Scientist: The target is a NUDIX hydrolase from Actinomyces, and the binder is a nanobody.

Target sequence: MSAHNWPRDAEGIPHRRAARVILFDEEDRVLLVRGHDADNPERSWWFTVGGGIEDGENARQCASRELFEETGIRLAPELLIGPIARRRAVFDFETVLARQDEEIFYARTHRQQLSDSRWTEEEQRVIDEYRWWDIHDFEAQSNDYEFYPTQLIELIRVCLDGWDGRTLVVE

Starting nanobody: QVQLQESGGGLVQPGGSLRLSCAASGDISSIINMGWYRQSPGKQRELVATINRRGNANHVYSVKGRFTISRENAKNAWYLQMNSLKPEDTGVYYCHALILYSEPSWGQGTQVTVSS

Computed backbone of the complex, before any changes:
């Protein structure tokens, strides 16, 4: 992953707004994506589907668009629940420090074949896989993985237990 | 604002036990989820166990049957009872709280070392 094209803040640090979605299938498996640092391919981590908010769209529209672009799954923005959490992320990439302000939603869908046909050249370069994870299997192996947000497992459990409408803050 | 203070870490032989304590102060009513994370050298912090306001506890697979999270409302405290400790449990253990409308709170961490 990289932030070379992001706008710069007053300190010259790449900084963008983004939207994410925690997506469940009908068996309560969660869709996660694994990607790697473009400048250090041995460093990889799991995270949620999503990306940068573009001019003229809100966070819900962004999350819906990114889900479709990354996976081929169509979900209308109004079917996304949230934001369940906000995150002020700091990315310590091999060649650059970057910041991302995230809004995180969740949704349910039927499990379906994923499509990479709309991936950008950068995504093709840095995205390793998408996987529907059983949460118990992910927890059992979580010590072996880098993943984000830090509270990802807690957020997944909040979604499965029934979110009470109050937005959390995560890292 | 919530402040968290851990205690109870130390050095223990494999198969031994420790009990970690976390005392909370400040805006206790804003805490919606409480838990313990741990960090082994060279790794990210990983979740160990949580307990919510209703007392529902969850433990990650690697510690189920060995570790128990609990809470004591009268003292604004929660605990991690760690039994049958293994060398792979070695790390810094952090008390953690998810807080309504503000950043999570972390304690300073307490070292747990399990060595033969």
């Amino acid at each position: 992953m990289s932030a070379h094209n992001w706008p710069r803040d007053a300190e010259g640090i790449p900084h963008r707004r983004a939207a994410r979605v925690i997506l469940f299938d009908e068996e309560d498996r969660v869709l996660l994506v694994r990607g790697h640092d473009a400048d250090n391919p041995e460093r990889s981590w799991w995270f949620t589907v999503g990306g940068g908010i573009e001019d003229g769209e809100n966070a819900r529209q962004c999350a819906s668009r990114e889900l479709f672009e990354e996976t081929g799954i169509r979900l209308a923005p109004e079917l996304l629940i949230g934001p369940i959490a906000r995150r002020r992320a700091v990315f310590d990439f091999e060649t650059v420090l970057a910041r991302q302000d995230e809004e995180i939603f969740y949704a349910r869908t039927h499990r379906q074949q994923l499509s990479d046909s709309r991936w950008t050249e950068e995504e093709q370069r840095v995205i390793d896989e998408y996987r529907w994870w059983d949460i118990h299997d992910f927890e059992a192996q979580s010590n072996d993985y880098e993943f984000y947000p830090t509270q990802l497992i807690e957020l997944i459990r909040v979604c499965l237990d029934g979110w009470d409408g109050r937005t959390l803050v995560v890292e | 604002q919530v402040q968290l203070q851990e205690s109870g870490g130390g050095l223990v032989q494999p198969g031994g036990s420790l009990r970690l304590s976390c005392a909370a102060s400040g805006d206790i009513s804003s805490i919606i989820n409480m838990g313990w994370y741990r960090q082994s050298p060279g790794k990210q912090r990983e979740l160990v166990a949580t307990i919510n306001r209703r007392g529902n506890a969850n433990h990650v697979y690697s510690v189920k049957g060995r570790f128990t999270i609990s809470r004591e409302n009268a003292k604004n405290a929660w605990y991690l009872q760690m039994n049958s400790l293994k060398p792979e449990d070695t790390g810094v253990y952090y008390c953690h709280a998810l807080i309504l409308y503000s950043e999570p709170s972390w304690g300073q961490g307490t070292q747990v070392t399990v060595s033969s």

Where is the site?

Colleague: Mainly on the target's C-terminal helices and loops, including Q151, E154 and the stretch from R166 to E171. All structures and binding effects here are predicted, and none is measured. Numbering is sequential along each chain, with no antibody scheme.

Scientist: The starting nanobody is our working design. Would you keep or drop the substitution P104V, in CDR3?

Colleague: Drop it; predicted binding suffers badly. Proline rests against the target's V169, V170 and E171, while the valine variant has no reliable pose. The ring may supply both fit and backbone rigidity.

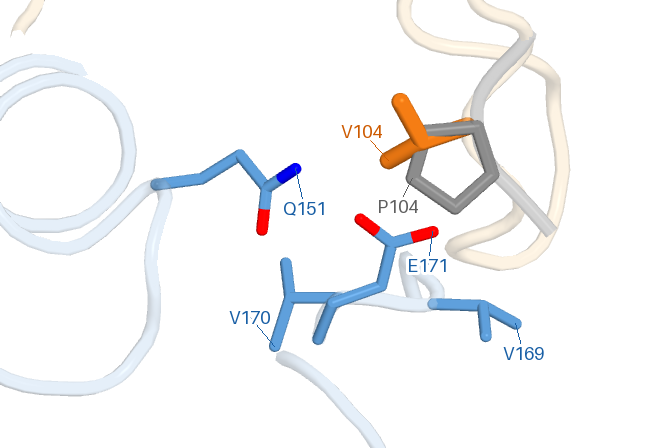
P104V overlaid on the earlier pose, with the old side chain gray, the new one orange, and target Q151, V169, V170 and E171 blue. In every panel, a dashed line is a polar contact in that particular model; the text counts only contacts that most of the models share.

Scientist: Is Y101H, also in CDR3, beneficial, detrimental or neutral?

Colleague: Strongly detrimental, by prediction. Tyrosine only grazes the target's R166, T167 and V169, yet with the smaller histidine the binder's placement becomes uncertain. Such light contacts don't explain the loss.

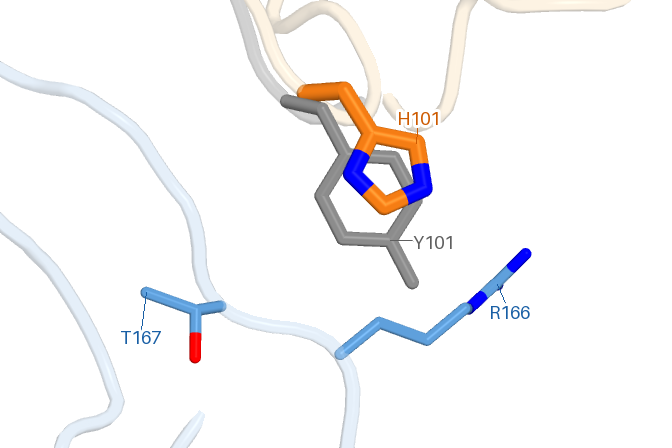
Y101H overlaid on the earlier pose, beside target R166 and T167.

Scientist: Up, down or flat: binding after L98I in CDR3?

Colleague: Predicted to go far down. Leucine lies against the target's E154, and isoleucine leaves no dependable pose. They are the same size, so branching nearer the backbone may be the trouble.

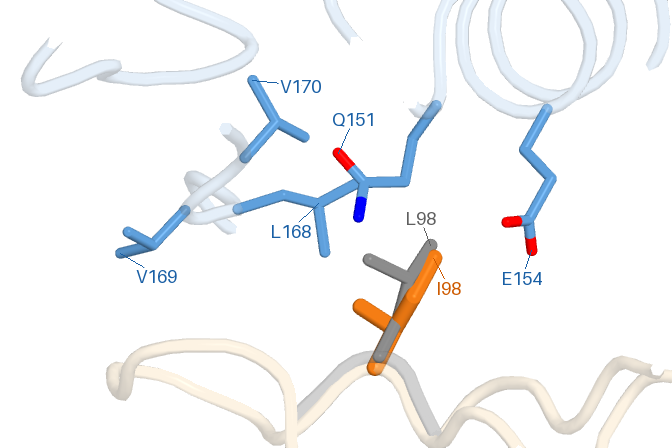
L98I overlaid on the earlier pose, near target Q151, E154 and L168.

Scientist: Does L98V bind more tightly or more loosely than the working design?

Colleague: Much more loosely, as modelled, with no clear pose. Valine is shorter than leucine and branches like isoleucine, suggesting that leucine's shape matters beside the target's E154.

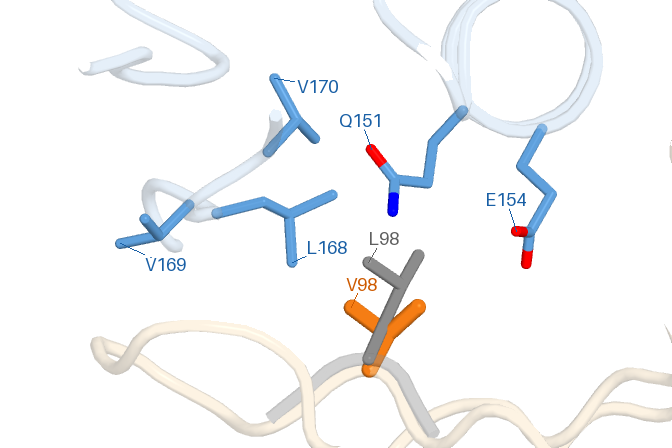
L98V overlaid on the earlier pose, near target Q151, E154 and L168.

Scientist: Keep or drop P104K?

Colleague: Drop it; computed binding falls sharply. Lysine could in principle pair with the target's E171, but no convincing complex emerges. Losing the proline ring is again a plausible cause.

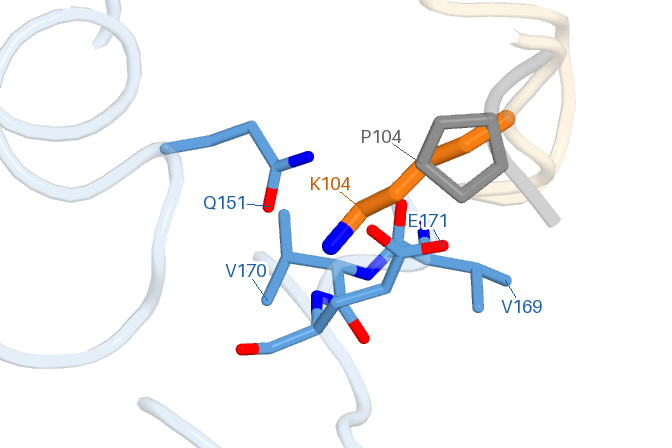
P104K overlaid on the earlier pose, beside target V169, V170 and E171.

Scientist: Which label fits R54Y in CDR2: beneficial, detrimental or neutral?

Colleague: Severely detrimental in the prediction. Exchanging a positive charge for an aromatic ring leaves the pose unresolved. The arginine has no consistent target contact, so contacts offer no explanation.

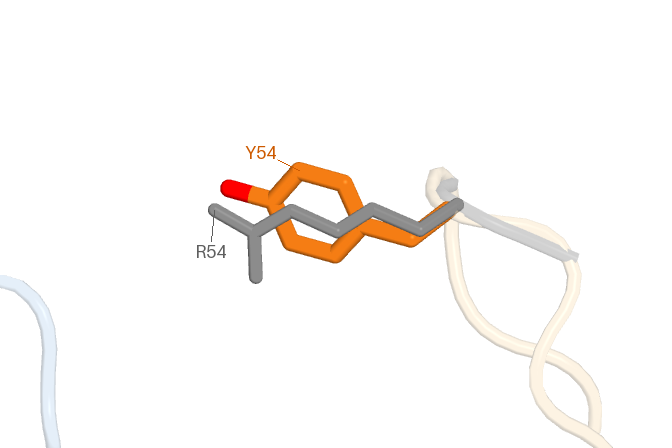
R54Y overlaid on the earlier pose, with no target residue close enough to draw.

Scientist: Up, down or flat after H96Y in CDR3?

Colleague: Expected binding goes steeply down. Histidine touches and hydrogen-bonds to the target's Q151, whereas tyrosine gives no trustworthy pose. Its longer side chain probably cannot reproduce that geometry.

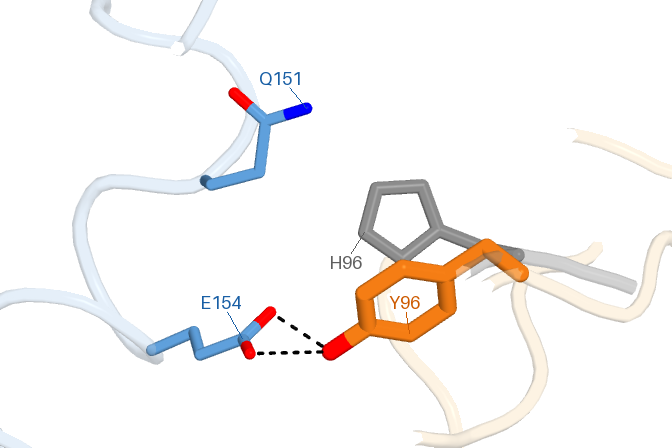
H96Y with target Q151 and E154.

Scientist: Is binding tighter or looser with P104I?

Colleague: Far looser, by prediction, and the binder cannot be placed reliably. Hydrophobic bulk apparently cannot replace proline against the target's V169 and V170.

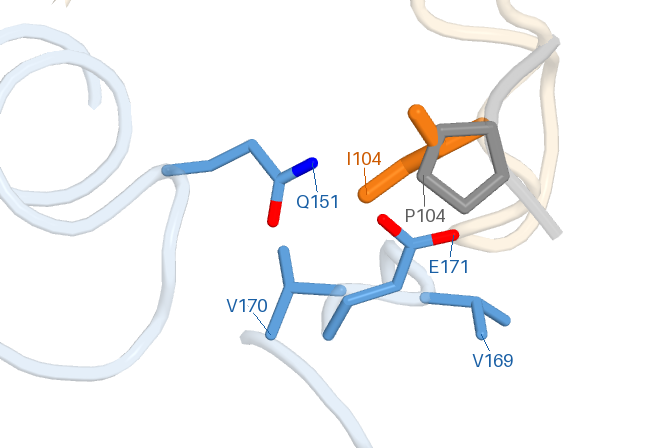
P104I overlaid on the earlier pose, beside target V169, V170 and E171.

Scientist: Would you keep or drop P104T?

Colleague: Drop it; modelled binding suffers heavily, and the pose is again uncertain. A small polar residue fares like the hydrophobic and charged ones, which points to a need for proline itself.

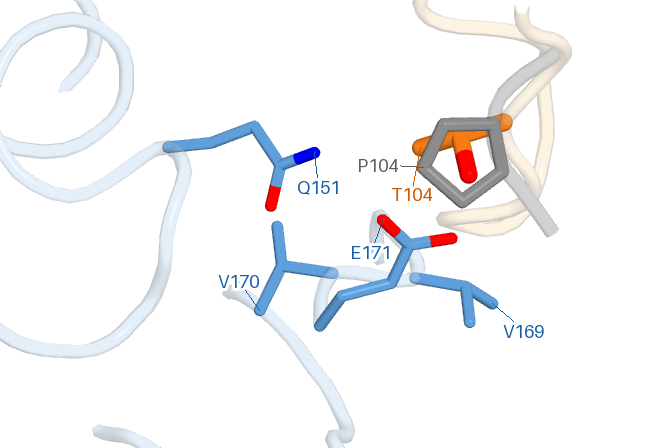
P104T overlaid on the earlier pose, beside target V169, V170 and E171.

Scientist: Choose a label for H96K: beneficial, detrimental or neutral.

Colleague: Detrimental, with a large predicted loss and no settled pose. Lysine can donate hydrogen bonds, as tyrosine can, but the target's Q151 seems to suit histidine's compact ring.

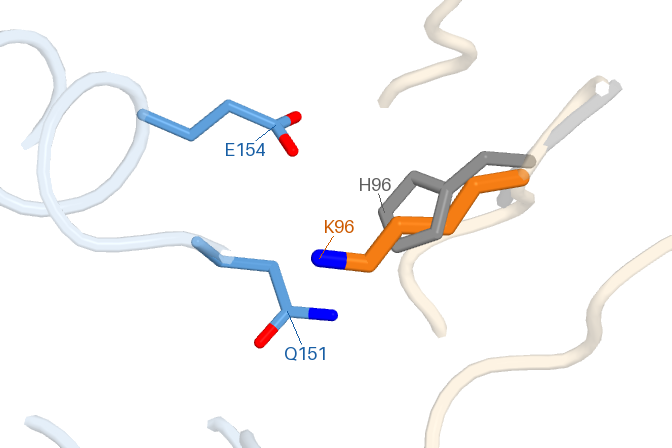
H96K overlaid on the earlier pose, beside target Q151 and E154.

Scientist: Up, down or flat for T50V in CDR2?

Colleague: Far down, as computed. Threonine sits against the target's E154, and valine yields no credible pose. A methyl replaces a hydroxyl, so polarity may matter near that acid, although threonine shows no hydrogen bond to it.

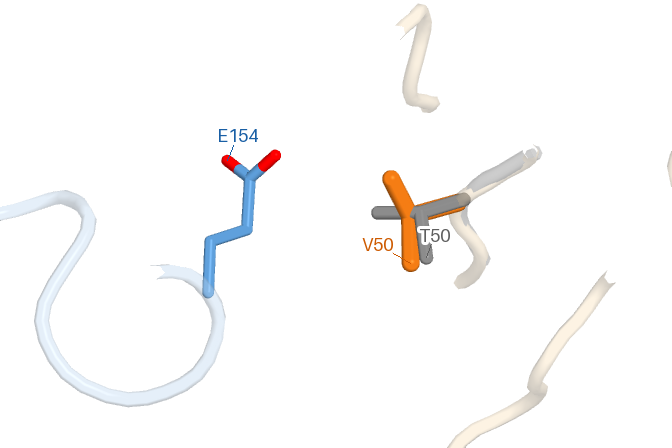
T50V overlaid on the earlier pose, beside target E154.

Scientist: Does L100P, in CDR3, tighten or loosen binding?

Colleague: It is predicted to loosen it greatly. Leucine leans on the target's R166; with proline, the arrangement is unclear. Proline has less reach and no backbone NH, so it may both lose packing and distort the loop.

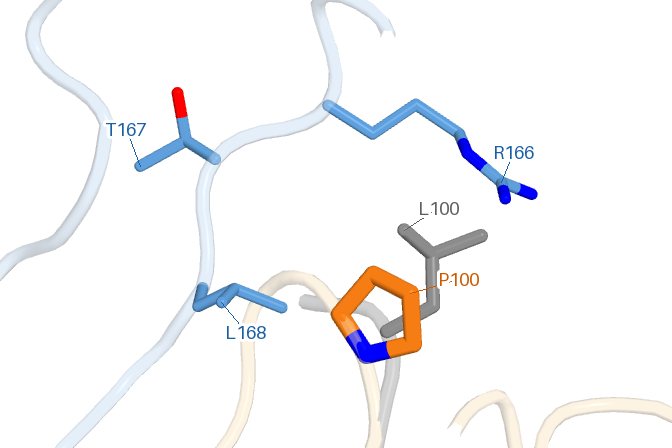
L100P overlaid on the earlier pose, beside target R166, T167 and L168.

Scientist: Keep or drop Y101W?

Colleague: Drop it; expected binding is much weaker. Tyrosine's faint contacts with the target's R166, T167 and V169 give way to an unreliable pose. Smaller and larger rings both lose, perhaps because tyrosine supports the loop's shape. The working design remains the starting one.

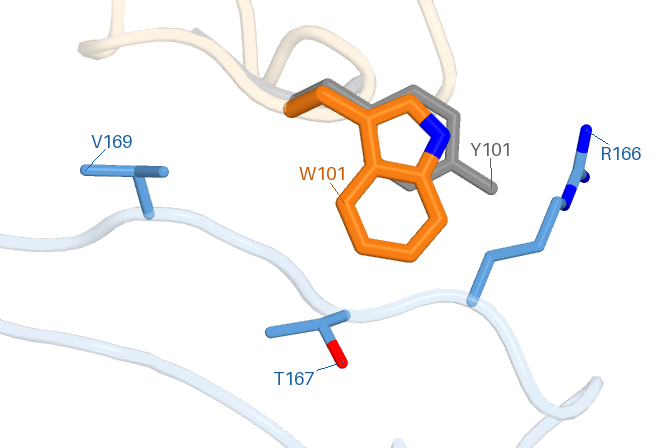
Y101W with target R166, T167 and V169.

Scientist: Is S102E, in CDR3, beneficial, detrimental or neutral?

Colleague: Strongly beneficial in the prediction, so it enters the working design. Glutamate, like serine, only brushes the target's V169. However, the binder's neighbouring Y101 now packs against target R166 and forms a backbone-to-backbone hydrogen bond with target T167. The benefit may therefore be indirect, through a better-seated loop.

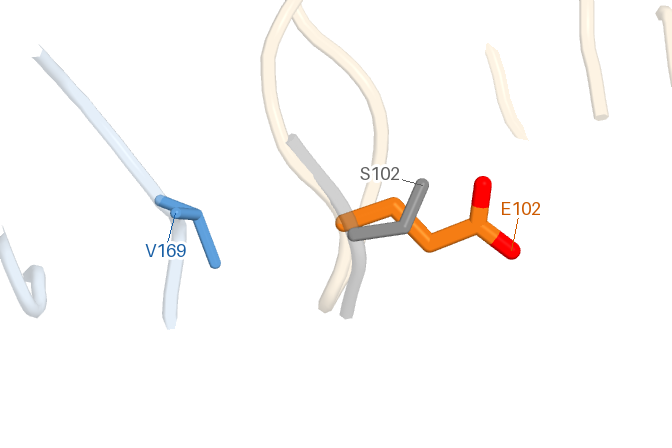
S102E with target V169.

Scientist: Up, down or flat when I32V is added in CDR1?

Colleague: Predicted binding goes up, and I32V is carried forward too. Valine retains isoleucine's contact with the target's L168, while the binder's L98 gains packing against target Q151. Trimming one carbon may let the surfaces settle together.

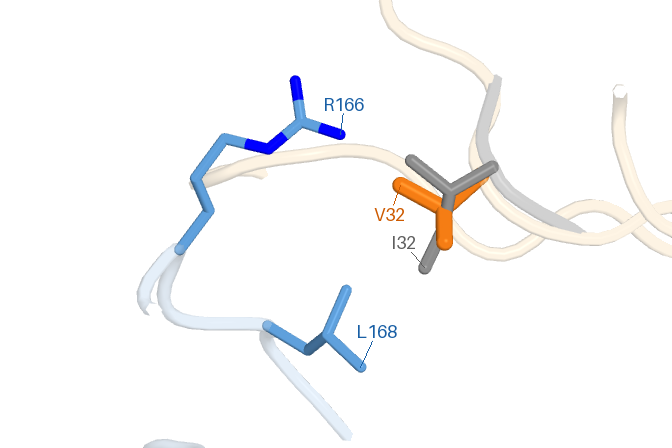
I32V with target R166 and L168.

Scientist: Does I28V, also in CDR1, bind more tightly or more loosely than that working design?

Colleague: Neither; it is expected to bind about as well, and I28 stays. Neither side chain touches the target consistently, which may be why this trim matters little.

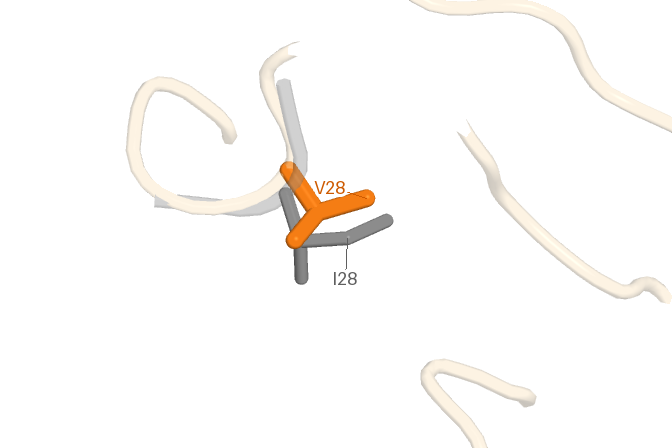
I28V, with no target residue close enough to draw.

Scientist: Would you keep or drop L100R?

Colleague: Drop it; predicted binding suffers. Arginine keeps leucine's packing against the target's R166 and adds a salt bridge to target D164, but brings positive charge close to R166. Elsewhere, binder Q44 gains contact with target E146, while binder P104 loses target V170. Repulsion and lost packing plausibly outweigh the gains.

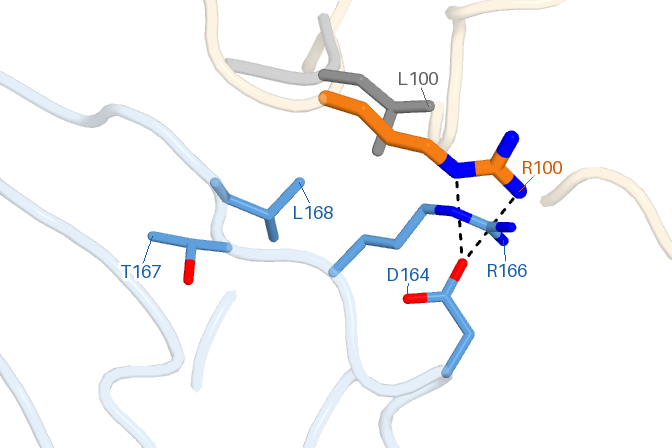
L100R with target D164, R166, T167 and L168.

Scientist: Beneficial, detrimental or neutral: V32L?

Colleague: Detrimental, as modelled, so valine stays. Both residues meet the target's L168, so the contacts don't distinguish them. Since valine beats both leucine and isoleucine, its smaller size probably fits better.

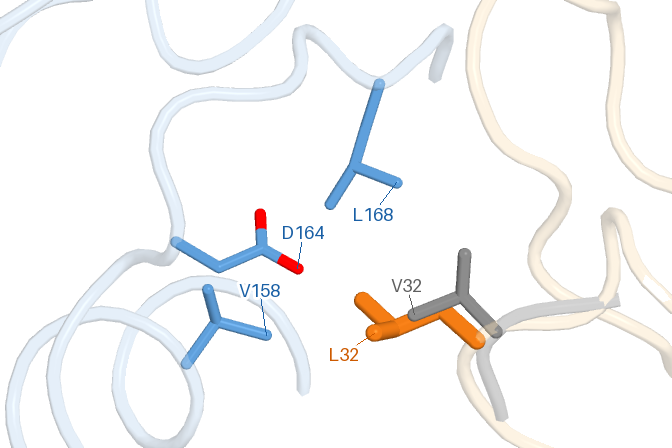
V32L with target V158, D164 and L168.

Scientist: Which design is best overall?

Colleague: I32V+S102E, which is predicted to bind far better than the starting nanobody and has a confidently modelled interface.

Final sequence: QVQLQESGGGLVQPGGSLRLSCAASGDISSIVNMGWYRQSPGKQRELVATINRRGNANHVYSVKGRFTISRENAKNAWYLQMNSLKPEDTGVYYCHALILYEEPSWGQGTQVTVSS

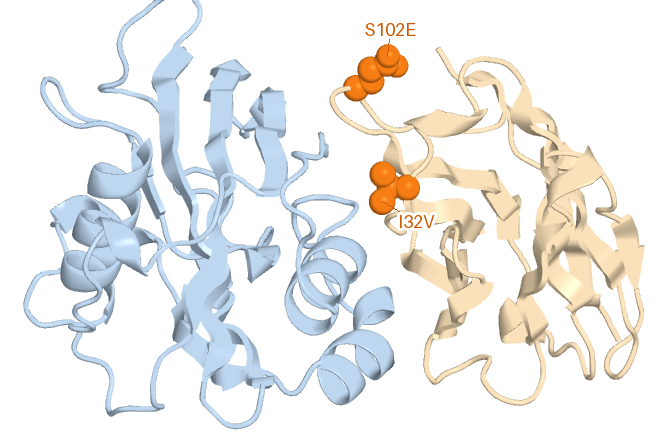
The final complex, with the target pale blue, the binder pale orange and the I32V+S102E side chains as orange spheres.

Scientist: What does this target want from a binder?

Colleague: Around the target's Q151 and E154, the predictions favor hydrogen-bonding groups beside closely fitted packing. The binder's H96 bonds to Q151, its L98 lies against both, and its polar T50 meets E154. Binder N33 and Y37 also hydrogen-bond to E154, and binder W106 to target E171, though those positions go untested.

Along the target's tail, they favor a small hydrophobic valine at binder position 32 against L168, leucine at 100 against R166, tyrosine at 101 pairing its backbone with T167, and proline at 104 against V169 through E171. Glutamate is preferred at 102, possibly for its effect on the loop.

They argue against replacing the binder's P104 or H96, branching near the backbone at 98, removing the hydroxyl at 50, resizing the ring at 101, enlarging 32, and putting tyrosine at 54 or proline at 100. They also disfavor arginine at 100, where a new salt bridge comes with a like charge close by.